# Substitutions in a minibinder against a DUF3558 family protein

The target is a DUF3558 family protein: MQRSRRGLGFAALVLCAITGCSNPTETRNSVPSSSAKPTLRQVDDAGVRLPFDTKFPDRWNQANNGTRYEPCTALLPTELARLGVDATSVRDAAGTNAQTLRGCEWAYRGTEVPARWFVSQFVGNSVGLEEDKRKKSSETYVWLPDVRISGRTAGVHYTASGRYCVTYVQSGRAAVNTMVSVSGRTPPPPSKICDRALAFTRATIGKMPL

The starting minibinder is: MKKIVDLTELGVDPDYVLFLVEHYLQPKGQYESLKKIELKFSDDDDPKQPTSDDLDKIFKRVTEALK

The two are predicted to dock like this:
């Protein structure tokens, strides 16, 4: 494995045709509503509405169904604001249908130009933190000691670039990854980036099922 | 010899993209395939978060490079 600009890739999107392509409208009698335009799911498993309209019918799928936890509905706008996060900046972390990771992305308040800070929280099925550490064992990753939060273990790593920090919390059969990244010419120390990733993790971990 | 997946014109955040590509390959049992490719990014010091169109292009290029 060799990397340009860190050489490590991320797990990525799986393009998957929507099952809606099985549209039976080719019949002599169009079925009025059976196959046509099913209502896209817009709510998490608890019935709480996403803060946007998703266009992806397979946003929740077999690759990210290991927990009912939904990053996009975990915090109220006031709770996001207390973390320094701009709730109005929210967007879907899914960039294509059937993406293996689901979740949300936010910007921190942009009062400190030129640096911009972002937080993303992703859900994807995972066998455990130790397996994740084995996969991310190259010199690109700097693992910090695990952090205990409310009796649970959070893994923490940053990249050698010093521009992002990721926490890992197991929830059921899935990982909840919180990634804080920073742009700009002079990034802050990785510890500052990890402080924000841990703060977001602490604010949300109580909602992640065991 | 690694195949180059050239992403320079997209101006996207390398760490964000690397995270997504890893998680794209893990469920497919292809995580070791990261050794076969190299992602090339712009030298931009203020890269953007990828759009949906950017992600579609990225994963098509990764898939093609791994054939």
């Amino acid at each position: 494995m060799q990397r340009s600009r860190r050489g490590l890739g991320f797990a990525a999107l799986v393009l998957c045709a929507i099952t809606g392509c099985s549209n039976p409208t080719e019949t002599r009698n169009s079925v009025p509503s059976s196959s046509a335009k099913p209502t896209l799911r817009q709510v998490d498993d608890a019935g709480v509405r996403l803060p946007f309209d998703t266009k992806f019918p397979d946003r929740w799928n077999q690759a990210n169904n290991g927990t009912r936890y939904e990053p996009c509905t975990a915090l109220l706008p006031t709770e996001l604001a207390r973390l320094g996060v701009d709730a109005t900046s929210v967007r879907d972390a899914a960039g294509t249908n059937a993406q293996t990771l689901r979740g949300c992305e936010w910007a921190y308040r942009g009062t400190e130009v030129p640096a911009r800070w972002f937080v993303s929280q992703f859900v994807g099925n995972s066998v455990g933190l130790e397996e994740d550490k084995r996969k991310k064992s190259s010199e690109t990753y700097v693992w910090l000691p695990d952090v205990r939060i409310s009796g649970r273990t959070a893994g923490v790593h940053y990249t050698a670039s010093g521009r992002y920090c990721v926490t890992y919390v197991q929830s059921g059969r899935a990982a909840v990854n919180t990634m804080v990244s920073v742009s700009g010419r002079t990034p802050p120390p990785p510890s500052k980036i990890c402080d924000r990733a841990l703060a977001f993790t602490r604010a949300t971990i109580g909602k992640m099922p065991l | 010899m690694k195949k180059i997946v050239d992403l320079t014109e997209l101006g996207v955040d390398p760490d964000y993209v690397l995270f997504l590509v890893e998680h794209y390959l893990q469920p497919k049992g292809q995580y070791e395939s990261l050794k076969k490719i190299e992602l090339k990014f712009s030298d931009d010091d203020d890269p953007k978060q990828p759009t949906s169109d950017d992600l579609d292009k990225i994963f098509k290029r990764v898939t093609e490079a791994l054939k």

All structures and binding outcomes here are computed predictions, with no experimental measurements behind them.

## E22D+Q49S

E22D+Q49S would impair recognition of the target: true? Not true; predicted recognition stays about steady, and the starting design remains the current lead. Binder E22 touches target A11 and hydrogen-bonds to target Y141, whereas the shorter aspartate lands near the like charge of target D132. Serine at binder position 49 loses contact with target F118, and the binder moves. These apparent losses leave the even result unexplained.

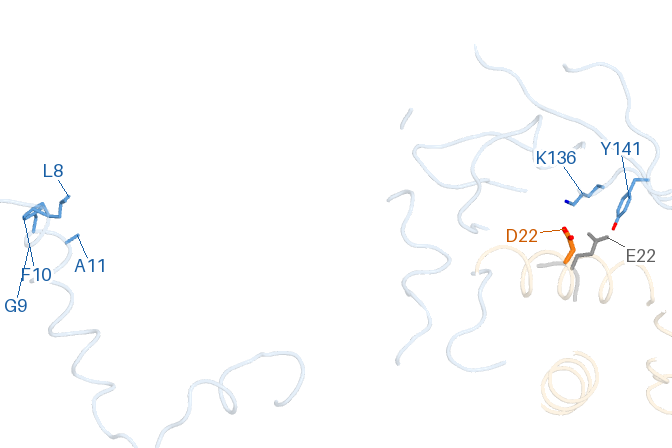
E22D with target A11, K136 and Y141, showing the old side chain in gray, the new in orange and target residues in blue. Each close-up shows one of several predicted models, with close polar atoms joined by dashes; the description keeps to bonds found in a majority of the models.

## D56E

Does D56E help or hurt? It is predicted to help greatly, and this mutant becomes the current lead. Aspartate and glutamate alike only graze target T96 from the binder's third helix. The binder settles differently on the target, but the local contacts do not explain the gain.

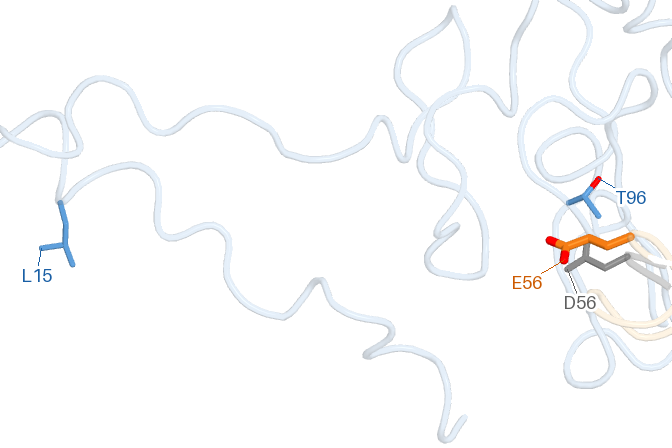
D56E beside target L15 and T96.

## Y16R

What is the verdict on Y16R: tighter, looser or the same? Much looser, by prediction. The tyrosine, in the binder's first helix, rests against target F122, Y164 and M179. Arginine keeps only the Y164 contact and adds a salt bridge to target E105 as the binder repositions. The charge pair probably cannot replace an aromatic ring on this hydrophobic patch.

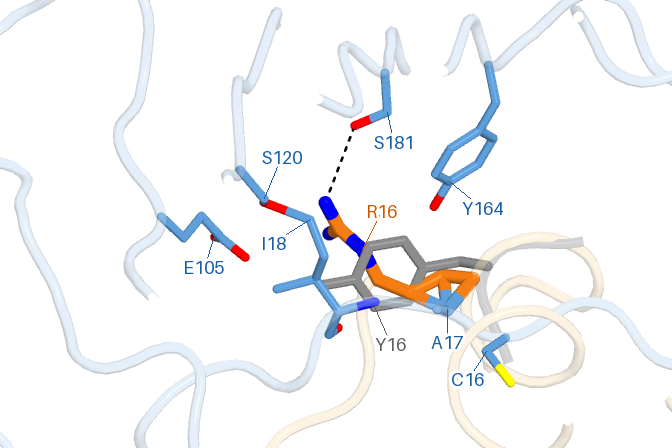
Y16R, with the old binder overlaid on the new pose, near target E105, S120, Y164 and S181.

## D13S

Is D13S a good idea or a bad one? A bad one; modelled binding drops. In the binder loop before the first helix, both side chains touch and hydrogen-bond to target Y164, so the cause is unclear. The binder does shift, and its S52 loses a hydrogen bond to the backbone of target G95, which may contribute.

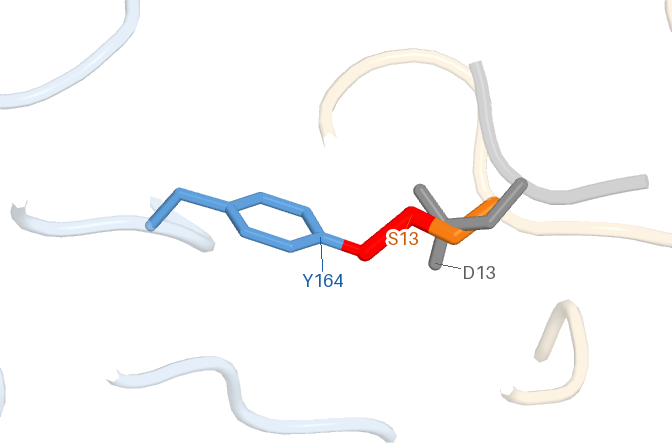
D13S next to target Y164.

## Q49R

How does Q49R look for binding? Promising: predicted binding improves, and the substitution joins D56E in the current lead. Glutamine in this binder loop merely brushes target R91 and E105. Arginine forms a salt bridge with target E105, lies against F118 and hydrogen-bonds to S181. Its reach and positive charge seem well suited to an acidic group beside an aromatic ring.

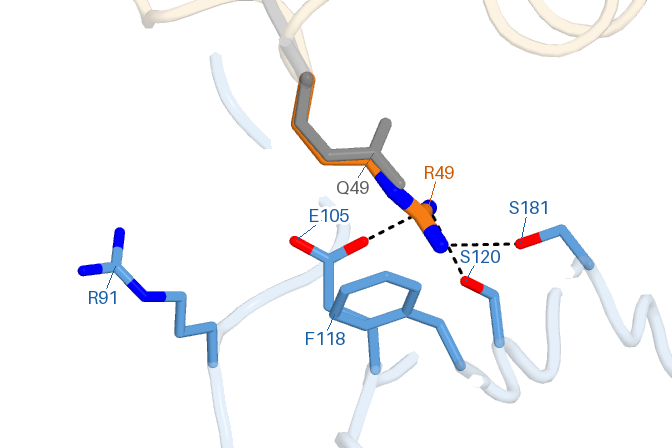
Q49R among target R91, E105, F118 and S181.

## L20F

Can you tell whether L20F improves affinity? It does not; computed affinity drops sharply. Both residues meet target F122 from the binder's first helix, but with phenylalanine the binder is displaced. Binder Y16 leaves target F122, while binder R49 and S52 lose their hydrogen bonds to target S181 and G95. The larger ring may be too bulky here.

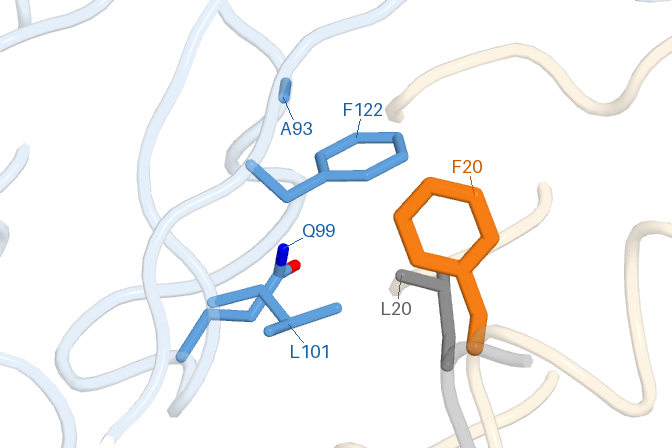
L20F with target A93, Q99, L101 and F122.

## Q26F+R49P

Is it true that Q26F+R49P would impair recognition? True, and the predicted loss is large. Binder Q26, in the first helix, hydrogen-bonds to the backbone of target N125, while phenylalanine finds no lasting partner. Proline at binder position 49 still touches target F118 but forfeits the bonds to E105 and S181. Either loss could matter, and this mutant cannot separate them.

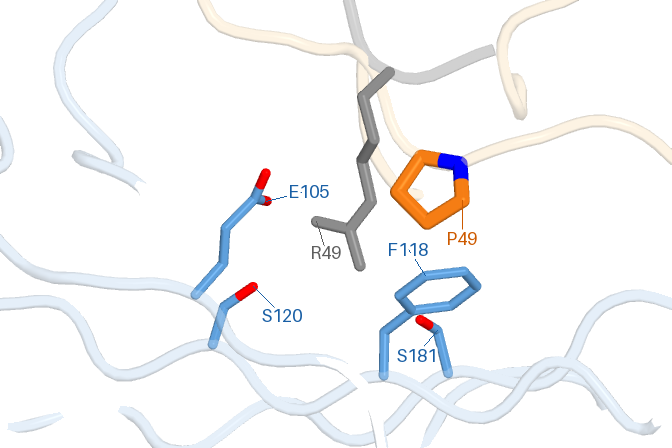
R49P with target E105, F118, S120 and S181.

## S52P

Does S52P help or hurt? It hurts badly in the prediction. Binder S52, in the third helix, hydrogen-bonds to the backbone of target G95, whereas proline simply leans against that glycine. Proline has no hydrogen-bond donor, so the missing bond is a plausible cause.

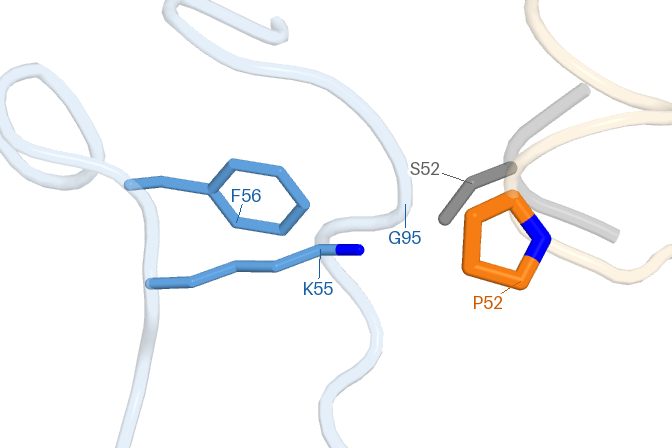
S52P near target K55, F56 and G95.

## L18G+D45Y

Tighter, looser or the same with L18G+D45Y? Looser, as modelled. Binder L18 skims target T140 and Y141, and glycine gives up even that while possibly destabilizing the first helix. Binder loop residue D45 forms a salt bridge with target R185; tyrosine instead lies against that arginine and makes a backbone-to-backbone hydrogen bond with target G184. Neither substitution can be blamed alone.

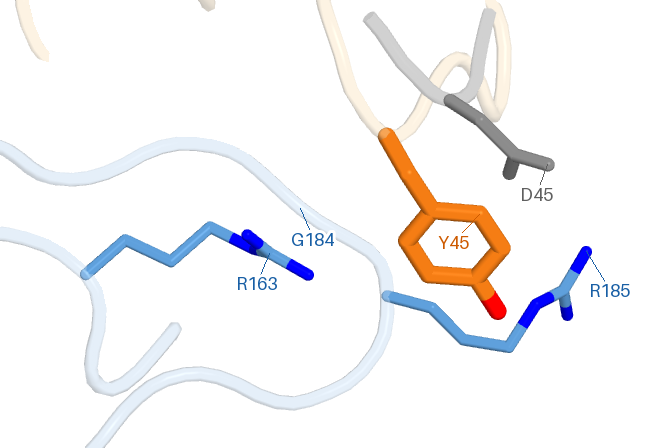
D45Y beside target R163, G184 and R185.

## D15Y+F19H

D15Y+F19H: good idea or bad? Good; predicted affinity rises, and both first-helix substitutions enter the current lead. Binder D15 hydrogen-bonds to target T159 and S161 and touches Y164. Tyrosine spreads across target Y141, T159, Y164, V166 and M179 and hydrogen-bonds to H157. Histidine at binder position 19 keeps phenylalanine's contacts with target L101, F122, N177 and M179. The tyrosine's wider footprint is a tempting explanation, but the gain belongs to the pair.

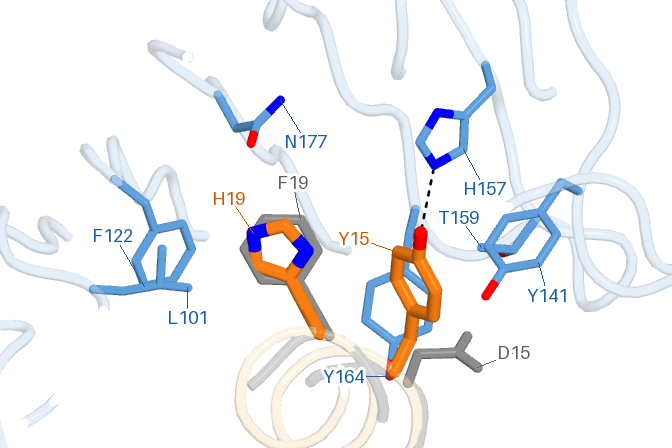
D15Y+F19H among target L101, F122, Y141, H157, T159, Y164 and N177.

## Y31E

How does Y31E look? Poor; computed binding deteriorates greatly. Binder Y31, in the second helix, lies along target K135 and hydrogen-bonds to its backbone. Glutamate could in principle pair with that lysine, yet hardly reaches it. Losing hold of target K135 probably matters, and binder Q26, D45 and D46 also lose hydrogen bonds.

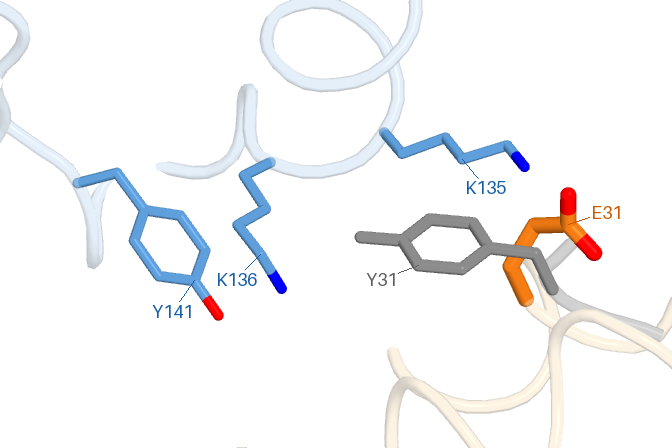
Y31E with target K135, K136 and Y141.

## R49H

Would you say R49H improves affinity? No, predicted affinity falls steeply. Histidine in this binder loop still touches target F118 and hydrogen-bonds to E105, but arginine's salt bridge is gone, along with its contacts to target R91 and S181. A shorter, mostly neutral side chain apparently cannot serve the whole site.

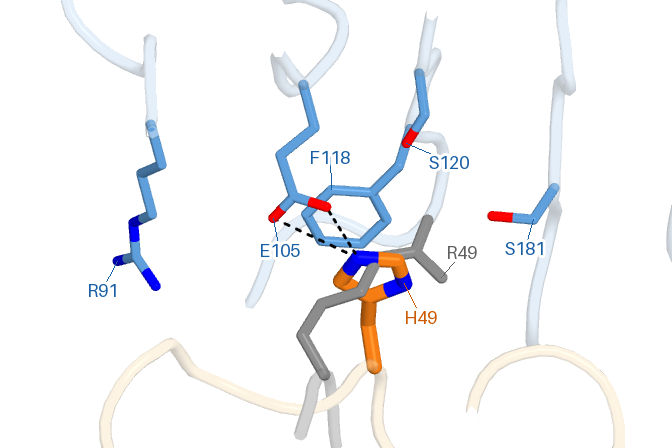
R49H among target R91, E105, F118 and S181.

## Y16F

Y16F would impair recognition: true or not? True; modelled recognition weakens. In the current lead, binder Y16 touches target F122 and hydrogen-bonds to E105. Phenylalanine preserves the ring contact and loses the bond, suggesting that the hydroxyl contributes as well as the ring.

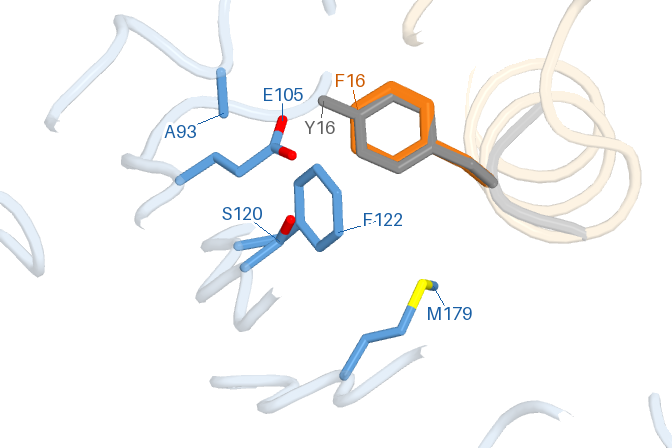
Y16F with target E105, S120, F122 and M179.

## E22I

Will E22I help or hurt? It is expected to hurt a great deal. Binder E22 now forms a salt bridge with target K136 and a hydrogen bond with Y141. Isoleucine only rests against the lysine, and the binder moves, drawing its D45 away from target G184 and R185. Since aspartate is tolerated in E22D+Q49S, on an earlier design, polarity may matter more here than either particular bond.

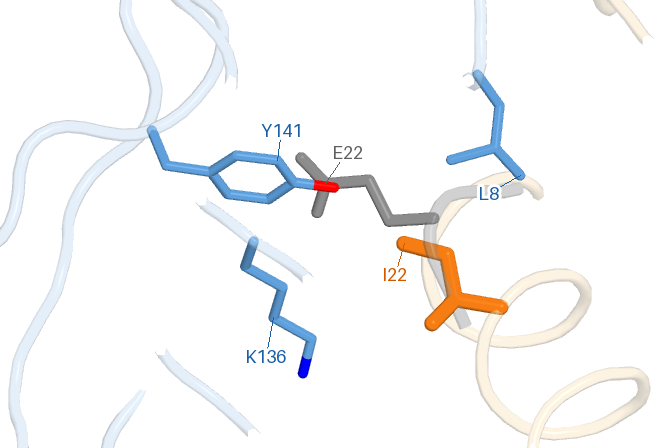
E22I near target L8, K136 and Y141.

## L20N

Your verdict on L20N: tighter, looser or the same? Far looser, the prediction says. Binder L20 nestles against target L101 and F122. The asparagine mutant cannot be placed reliably on the target, so its contacts are unknown, but a polar amide probably suits this greasy spot poorly.

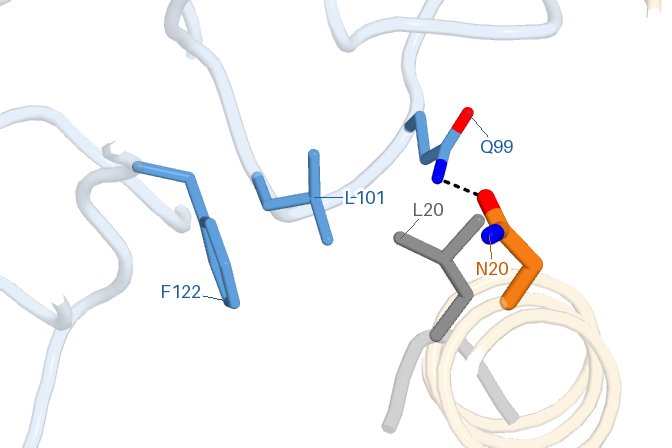
L20N with target Q99, L101 and F122.

## Y15M+Y31D

Is Y15M+Y31D a good idea or a bad one? Neither, really: predicted binding holds roughly steady, and the current lead stays. Methionine at binder position 15 keeps target Y141, T159 and Y164 and adds T140, but loses H157, V166 and M179. Aspartate at binder position 31 trades tyrosine's grip on target K135 for a salt bridge to it, though near the like charge of target E131. That bridge might explain the contrast with Y31E, but Y15M could also be compensating.

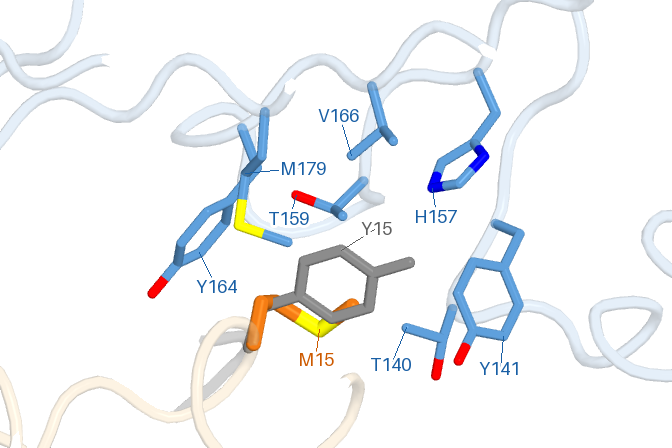
Y15M among target T140, Y141, H157, T159, Y164, V166 and M179.

## R49D

How does R49D look for binding? Poor; predicted binding deteriorates severely. No trustworthy arrangement of the complex emerges, so there are no new contacts to read. The substitution puts a negative charge where binder R49 pairs with target E105, making repulsion a reasonable inference.

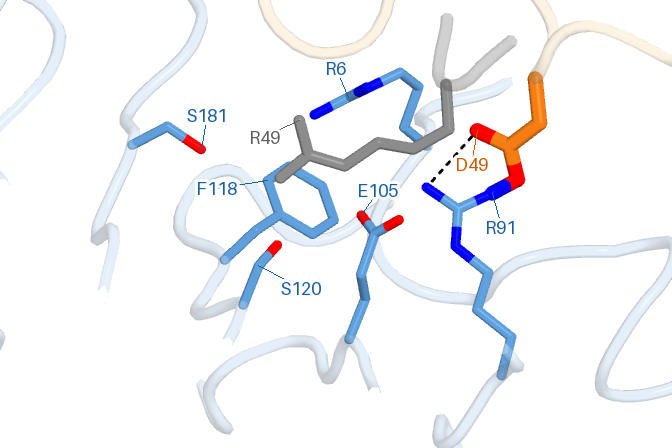
R49D with target R91, E105, F118 and S181.

## S52Q

Could you say whether S52Q improves affinity? It does not; computed affinity drops a long way. Like proline, glutamine touches target G95 without reproducing serine's hydrogen bond to its backbone, perhaps because it is too long. Elsewhere, binder H19, L20 and Q26 lose their contacts with target N177, L101 and N125, respectively.

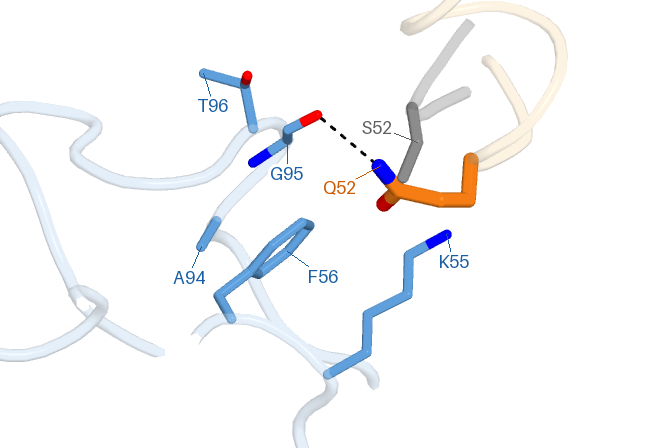
S52Q near target F56, A94, G95 and T96.

## D15Y+F19H+Q49R+D56E

The best design overall carries D15Y+F19H+Q49R+D56E. It is predicted to bind far better than the starting design, and its interface is modelled with confidence.

Its sequence is: MKKIVDLTELGVDPYYVLHLVEHYLQPKGQYESLKKIELKFSDDDDPKRPTSDDLEKIFKRVTEALK

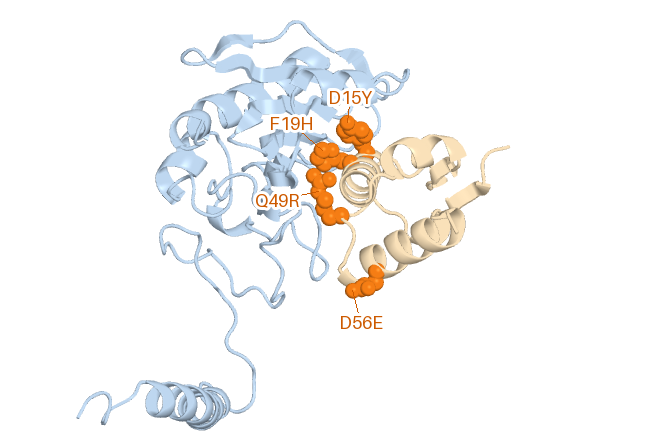
The whole final complex, with the target pale blue, the binder pale orange and the side chains of D15Y+F19H+Q49R+D56E as orange spheres.

What, then, does this target want from a binder? The predictions favor a first helix that covers the hydrophobic surface around target L101, F122 and M179. On the binder, that means tyrosine at 16, for both ring and hydroxyl, and leucine at 20. Tyrosine at 15, together with histidine at 19, is favored too, with the tyrosine spreading over target Y141 and Y164.

Around that core, the predictions favor well-placed polar groups on the binder: arginine at 49 for target E105, F118 and S181, serine at 52 for the backbone of target G95, and an acidic residue at 22 near target K136. Binder position 31 seems to need a side chain that holds target K135, as tyrosine does. Glutamate at binder position 56 is strongly preferred to aspartate, for reasons the contacts do not reveal.

The predictions argue against a bulkier or polar residue at binder position 20, losing the ring or hydroxyl at 16, and replacing arginine at 49 with something shorter or acidic. They also disfavor serine at 13, isoleucine at 22, glutamate at 31, and substitutions at 52 that give up its hydrogen bond.